The target is an acyl carrier protein from Acidimicrobiales: MTTPTATRQDIVDTVYEACVEILQADRSTLSETTAFAADLEADSLALVEIVMVLEERFDLRIPEEDLDGVDTIGAAADLVSERLAAAA

The starting binder is an antibody Fv: VH: QVQLVQSGPEVKKPGASVKVSCKASGYFSRFYYISWVRQAPGQGLEWLGWIDPYDGGTNYAQKFQGRVTMTTDTSTSTASMELRSLRSDDTAVYYCARGAALRSRSGYSRYINIFHPWGQGTLVTVSS VL: DIQMTQSPVSLSASVGDRVTITCRASQSISDKLNWYQQKPGRAPKLLIYYASRLLTGGPSRFSGRGSETEFSLTISSLQPEDFATYYCQQSESLPVTFGQGTKLEIK

The site is an acidic helical surface, where Glu21, Glu49, Glu56 and Glu64 lie among the nonpolar Ile22, Leu45, Val48, Met52 and Val53. Gln24 and Asp43 sit in nearby loops.

Binder residues are marked HC (heavy chain) or LC (light chain) and numbered sequentially along each chain. Unmarked residues are the target's. Each trial is compared with the template, the best design so far. All structures and binding effects here are computed, and only experiments could confirm them.

## Trial 1: HC 102, 111 and 114

Problem: What happens when CDR-H3 takes the swaps HC Leu102 to Val, HC Tyr111 to Trp and HC Ile114 to Leu?

Solution: Predicted binding is reduced, so the template stays. In the template, HC Leu102 rests on Glu49 and Met52, HC Tyr111 touches Val48 and hydrogen-bonds to Glu64, and HC Ile114 grazes Leu45. The variant cannot be placed reliably, and no single swap can be blamed.

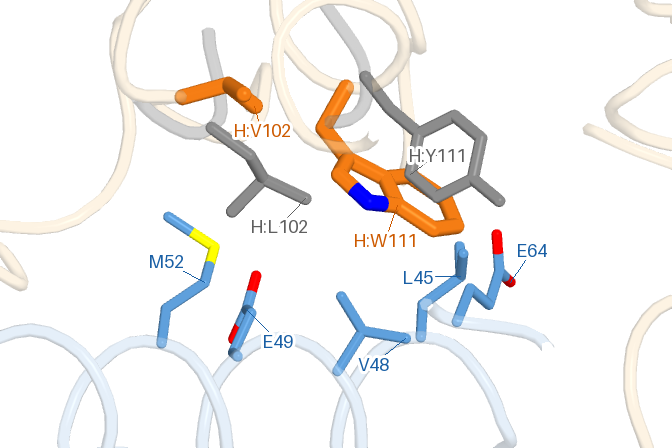
HC Tyr111 to Trp and HC Leu102 to Val near Val48, Glu49, Met52 and Glu64, with old side chains gray, new ones orange and target residues blue. Dashes in these pictures mark polar contacts in a single prediction; only those that persist from model to model count as bonds in the text.

## Trial 2: HC 31, HC 111 and LC 49

Problem: How do HC Phe31 to Leu, HC Tyr111 to Met and the framework swap LC Tyr49 to Trp fare together?

Solution: They reduce predicted binding and are dropped. The binder shifts, and HC 31 trades Glu49, Met52 and Glu56 for Glu21 and Ile22, keeping Val53. HC Met111 finds no lasting partner. LC Trp49 adds Val48 to its Leu45 contact but lacks the tyrosine's hydrogen bond to Ser44.

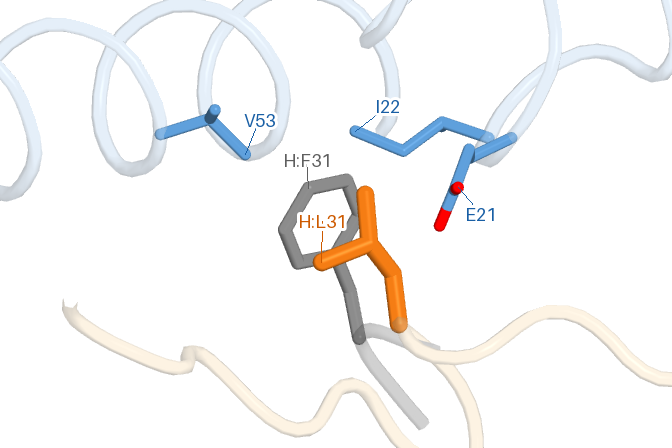
HC Phe31 to Leu beside Glu21, Ile22 and Val53, with the old binder overlaid on the new pose.

## Trial 3: HC 111

Problem: What does HC Tyr111 to Gly do alone?

Solution: Predicted binding is greatly reduced, and no trustworthy pose emerges. Glycine has no side chain to offer Val48 or Glu64 and may also loosen the loop. The template keeps its tyrosine.

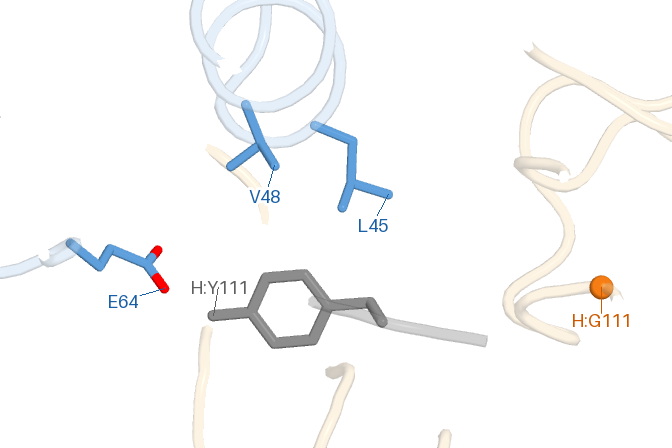
HC Tyr111 to Gly near Leu45, Val48 and Glu64, with the variant overlaid on the earlier pose.

## Trial 4: HC 32

Problem: What follows from HC Tyr32 to Trp in CDR-H1?

Solution: Predicted binding is essentially unchanged, and the swap is not kept. The larger ring lies against Gln24 instead of Glu49 as the binder moves. HC Tyr27 gains hydrogen bonds to Val20 and Gln24, while HC Arg30 loses its Glu56 salt bridge and HC Phe31 leaves Glu49 and Met52. Gains and losses seem to cancel.

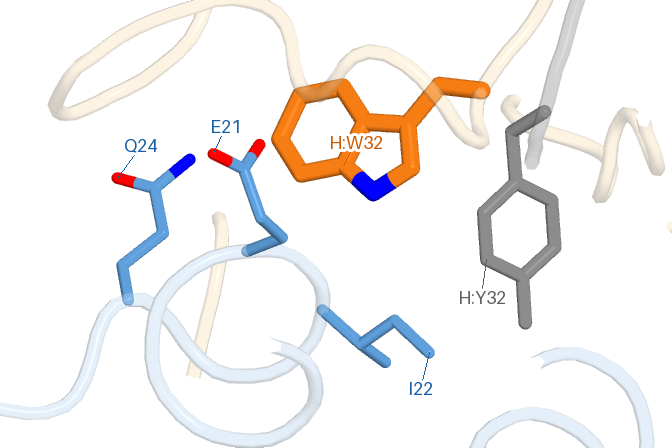
HC Tyr32 to Trp near Glu21, Ile22 and Gln24, with the old binder overlaid on the new pose.

## Trial 5: HC 98

Problem: What is the effect of HC Arg98 to Tyr at the base of CDR-H3?

Solution: A large reduction in predicted binding rules it out. The arginine forms a salt bridge with Glu49, which neutral tyrosine cannot replace. Losing that charge pair may matter, though the variant's placement is too uncertain to tell.

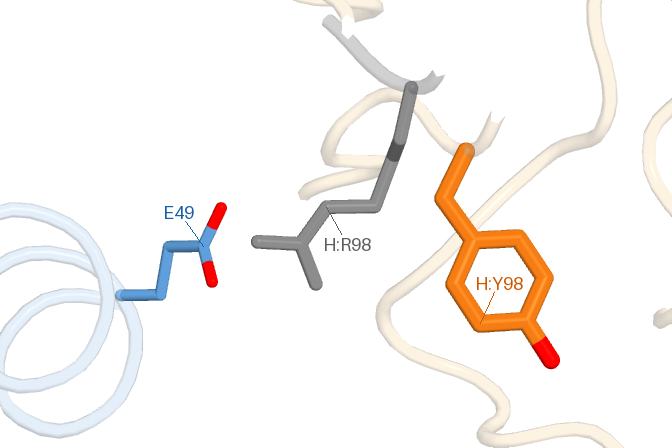
HC Arg98 to Tyr beside Glu49.

## Trial 6: HC 27

Problem: How does the design respond to HC Tyr27 to Arg in CDR-H1?

Solution: Predicted binding is improved, and this becomes the template. The tyrosine leans on Glu21, whereas the arginine only brushes it, so direct contacts do not explain the gain. Added positive charge may suit the acidic surface.

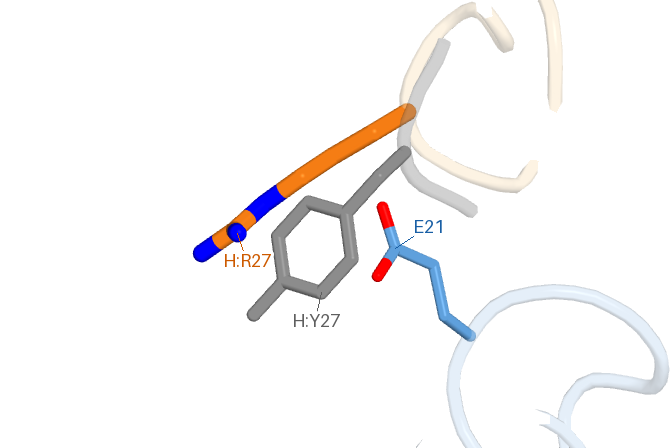
HC Tyr27 to Arg beside Glu21.

## Trial 7: HC 100, HC 103 and LC 53

Problem: What comes of combining HC Ala100 to Phe and HC Arg103 to Lys in CDR-H3 with LC Arg53 to Phe in CDR-L2?

Solution: Predicted binding is greatly improved, and all three swaps enter the template. Where alanine has no stable contact, HC Phe100 reaches Ile22, Glu49 and Met52, plausibly covering nonpolar surface. HC 103 stays marginal, skimming Glu56 instead of Met52. LC Phe53 rests against Glu64 in place of a salt bridge.

The binder also shifts. HC Arg27 now hydrogen-bonds to the Val20 backbone and, through its own backbone, to Gln24, while HC Arg30 loses its Glu56 salt bridge. This trial cannot divide the credit among the swaps.

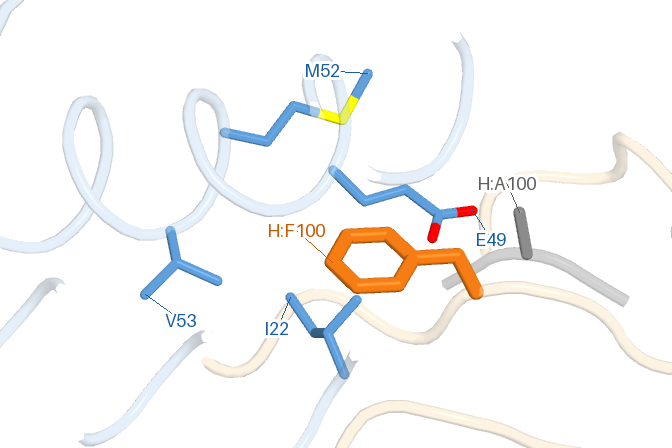
HC Ala100 to Phe among Ile22, Glu49, Met52 and Val53, with the old binder overlaid on the new pose.

## Trial 8: HC 31, 102 and 112

Problem: Where do HC Phe31 to Pro, HC Leu102 to Thr and HC Ile112 to Leu lead?

Solution: With predicted binding sharply reduced, the template stands. HC Pro31 keeps Ile22 but gives up Glu21 and Val53. The shorter, polar HC Thr102 scarcely reaches Met52, Val53 and Glu56, where leucine sits firmly. HC Leu112 gains closer contact with Met52, apparently too little to offset the lost packing.

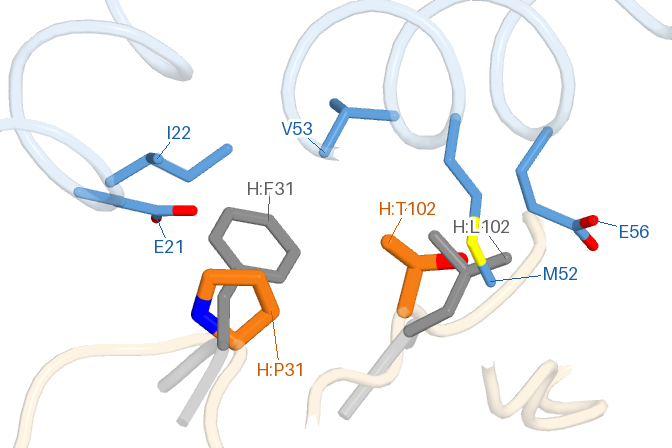
HC Phe31 to Pro and HC Leu102 to Thr near Glu21, Ile22, Met52, Val53 and Glu56.

## Trial 9: HC 100, HC 102 and LC 56

Problem: What results from HC Phe100 to Leu, HC Leu102 to Lys and LC Thr56 to Leu?

Solution: Predicted binding is much reduced, and none is adopted. In a shifted pose, HC Leu100 keeps Glu49 but exchanges Ile22 and Met52 for Leu45, and HC Lys102 merely grazes Met52. LC Leu56 still touches Asp43 but, lacking a hydroxyl, loses threonine's hydrogen bonding with Ser44. Any of these could contribute.

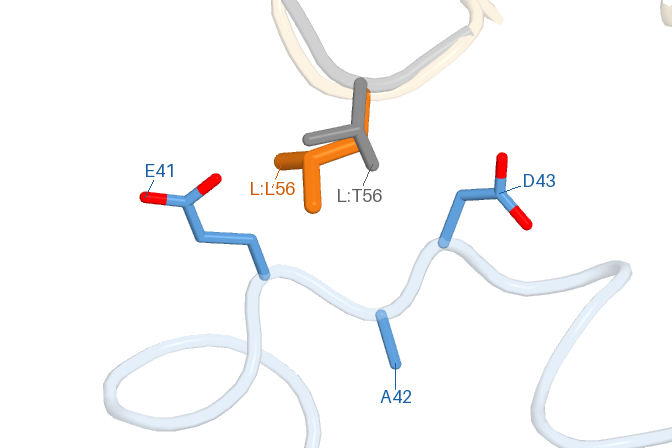
LC Thr56 to Leu near Glu41, Ala42 and Asp43, with the old binder overlaid on the new pose.

## Trial 10: HC 100

Problem: How does HC Phe100 to Trp compare?

Solution: It greatly reduces predicted binding, so phenylalanine stays. Tryptophan keeps Ile22 and Glu49 but meets Val53 instead of Met52. HC Tyr32 loses its Ile22 contact and its hydrogen bond to Glu49, suggesting that the bigger ring crowds it out. A regained salt bridge from HC Arg98 to Glu49 does not compensate.

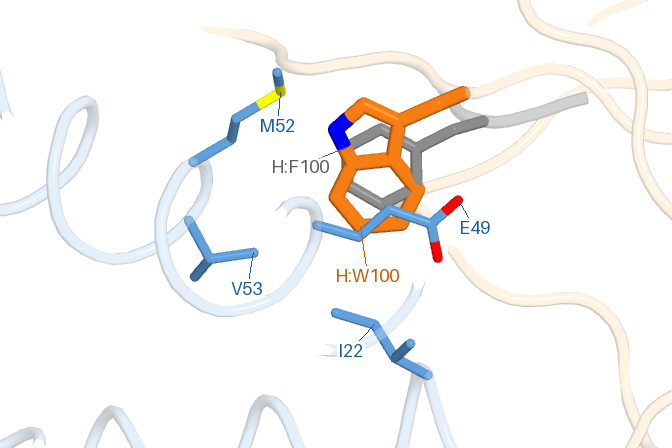
HC Phe100 to Trp among Ile22, Glu49, Met52 and Val53.

## Trial 11: HC 116

Problem: What does HC His116 to Leu do at the end of CDR-H3?

Solution: Predicted binding is strongly reduced, and histidine is retained. Both side chains touch Leu45, but only histidine hydrogen-bonds to Asp43. That bond is the likely difference, since leucine offers the carboxylate no polar partner.

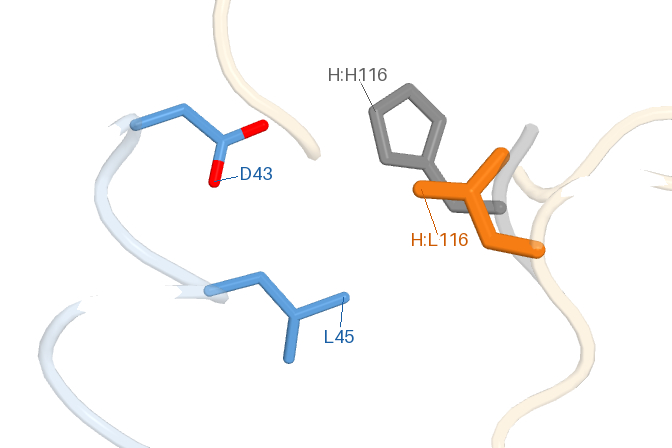
HC His116 to Leu beside Asp43 and Leu45.

## Trial 12: HC 100

Problem: And what about HC Phe100 to Pro?

Solution: The swap is discarded, with predicted binding greatly reduced. Proline touches only Glu49, losing Ile22 and Met52, and may distort the loop. HC Arg98 regains Glu49, but HC Arg27 and HC Ser29 lose hydrogen bonds to Val20 and Glu21, respectively. Alongside tryptophan, this suggests that phenylalanine's particular size and shape matter.

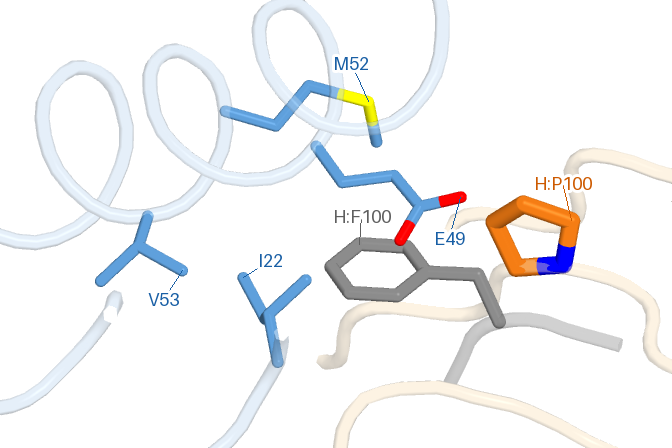
HC Phe100 to Pro among Ile22, Glu49, Met52 and Val53.

## Trial 13: LC 53

Problem: What changes with LC Phe53 to Lys?

Solution: Predicted binding is reduced, and the template holds. Lysine forms a salt bridge with Glu64, where phenylalanine simply lies against it. An exposed charge pair may gain little over hydration, while a ring can cover the glutamate's carbon chain.

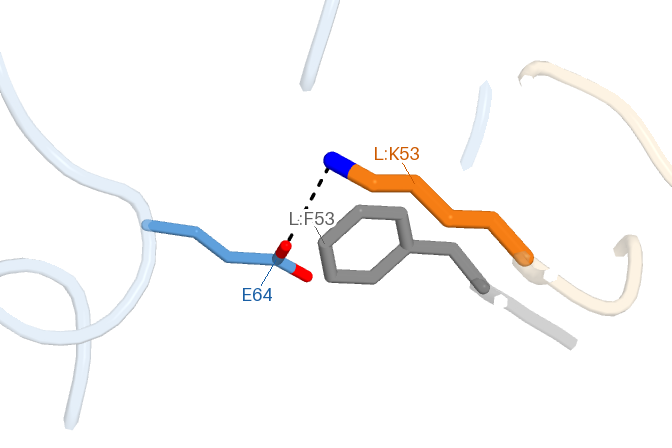
LC Phe53 to Lys beside Glu64.

## Trial 14: HC 32, 100 and 105

Problem: How do HC Tyr32 to Arg, HC Phe100 to Leu and HC Arg105 to His perform together?

Solution: Predicted binding is steeply reduced, so they are set aside. They replace both rings that share Ile22 and Glu49, along with an arginine lying against Arg57. Without a dependable pose, their separate effects are unknown.

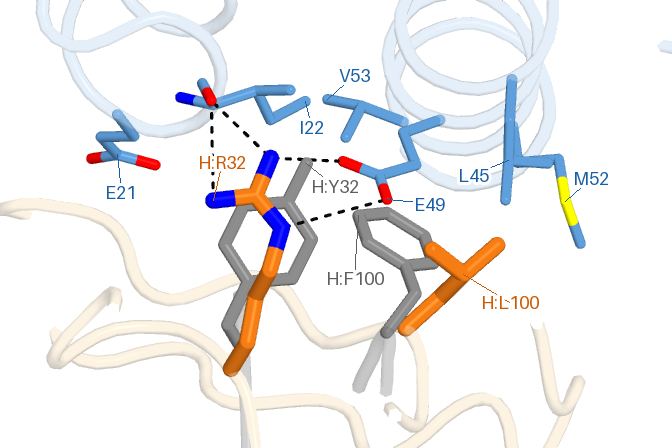
HC Phe100 to Leu and HC Tyr32 to Arg near Ile22, Leu45, Glu49 and Met52.

## Trial 15: HC 27, 100 and 104

Problem: What is the outcome of HC Arg27 to Tyr, HC Phe100 to Leu and HC Ser104 to Asp?

Solution: Predicted binding is greatly reduced, and the template remains. The swaps remove the arginine at Val20 and Gln24 and the ring at Ile22 and Met52. They also put an acid where serine touches Glu56, which could cause repulsion. The pose is too uncertain to separate these possibilities.

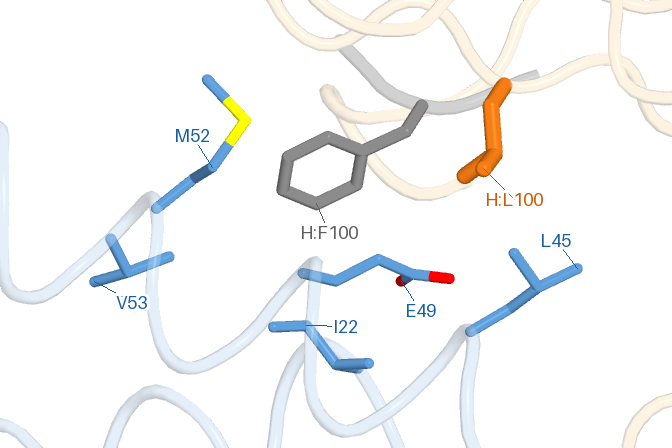
HC Phe100 to Leu near Ile22, Leu45, Glu49, Met52 and Val53.

## The resulting design

The best design overall comes from trial 7: VH: QVQLVQSGPEVKKPGASVKVSCKASGRFSRFYYISWVRQAPGQGLEWLGWIDPYDGGTNYAQKFQGRVTMTTDTSTSTASMELRSLRSDDTAVYYCARGFALKSRSGYSRYINIFHPWGQGTLVTVSS VL: DIQMTQSPVSLSASVGDRVTITCRASQSISDKLNWYQQKPGRAPKLLIYYASFLLTGGPSRFSGRGSETEFSLTISSLQPEDFATYYCQQSESLPVTFGQGTKLEIK

It carries HC Tyr27 to Arg, HC Ala100 to Phe, HC Arg103 to Lys and LC Arg53 to Phe. Predicted binding is greatly improved over the start, with moderate confidence in the modelled interface.

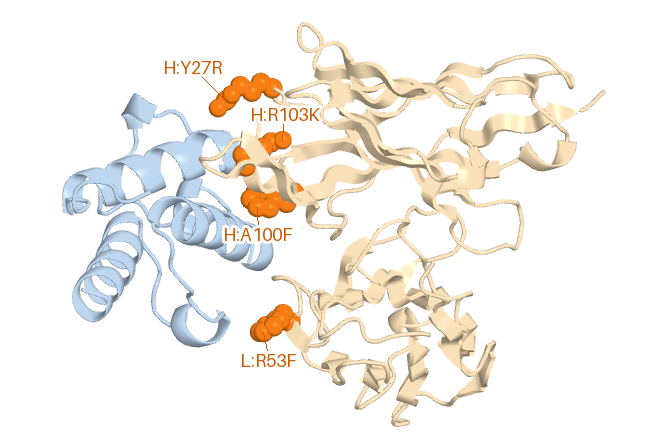
The whole final complex, with the target pale blue, the binder pale orange and side chains that differ from the start as orange spheres.

## What this target wants

The predictions favor well-fitted nonpolar cover for Ile22, Met52 and Val53. Phenylalanine at HC 100 has the clearest support. HC Phe31, HC Tyr32 and HC Leu102 pack around it, though in this pose they are swapped only in groups.

At the edges, they favor arginine at HC 27, histidine at HC 116 to hydrogen-bond with Asp43, and phenylalanine over lysine at LC 53 against Glu64. LC Tyr49 and LC Thr56 supply hydroxyls for Ser44. HC Arg98 and HC Tyr111 matter in the starting design, although neither is a steady contact in the final one.

The predictions argue against tryptophan or proline at HC 100, against nonpolar replacement of the Asp43 partner, and against assuming that a salt bridge to this acidic target always beats packing.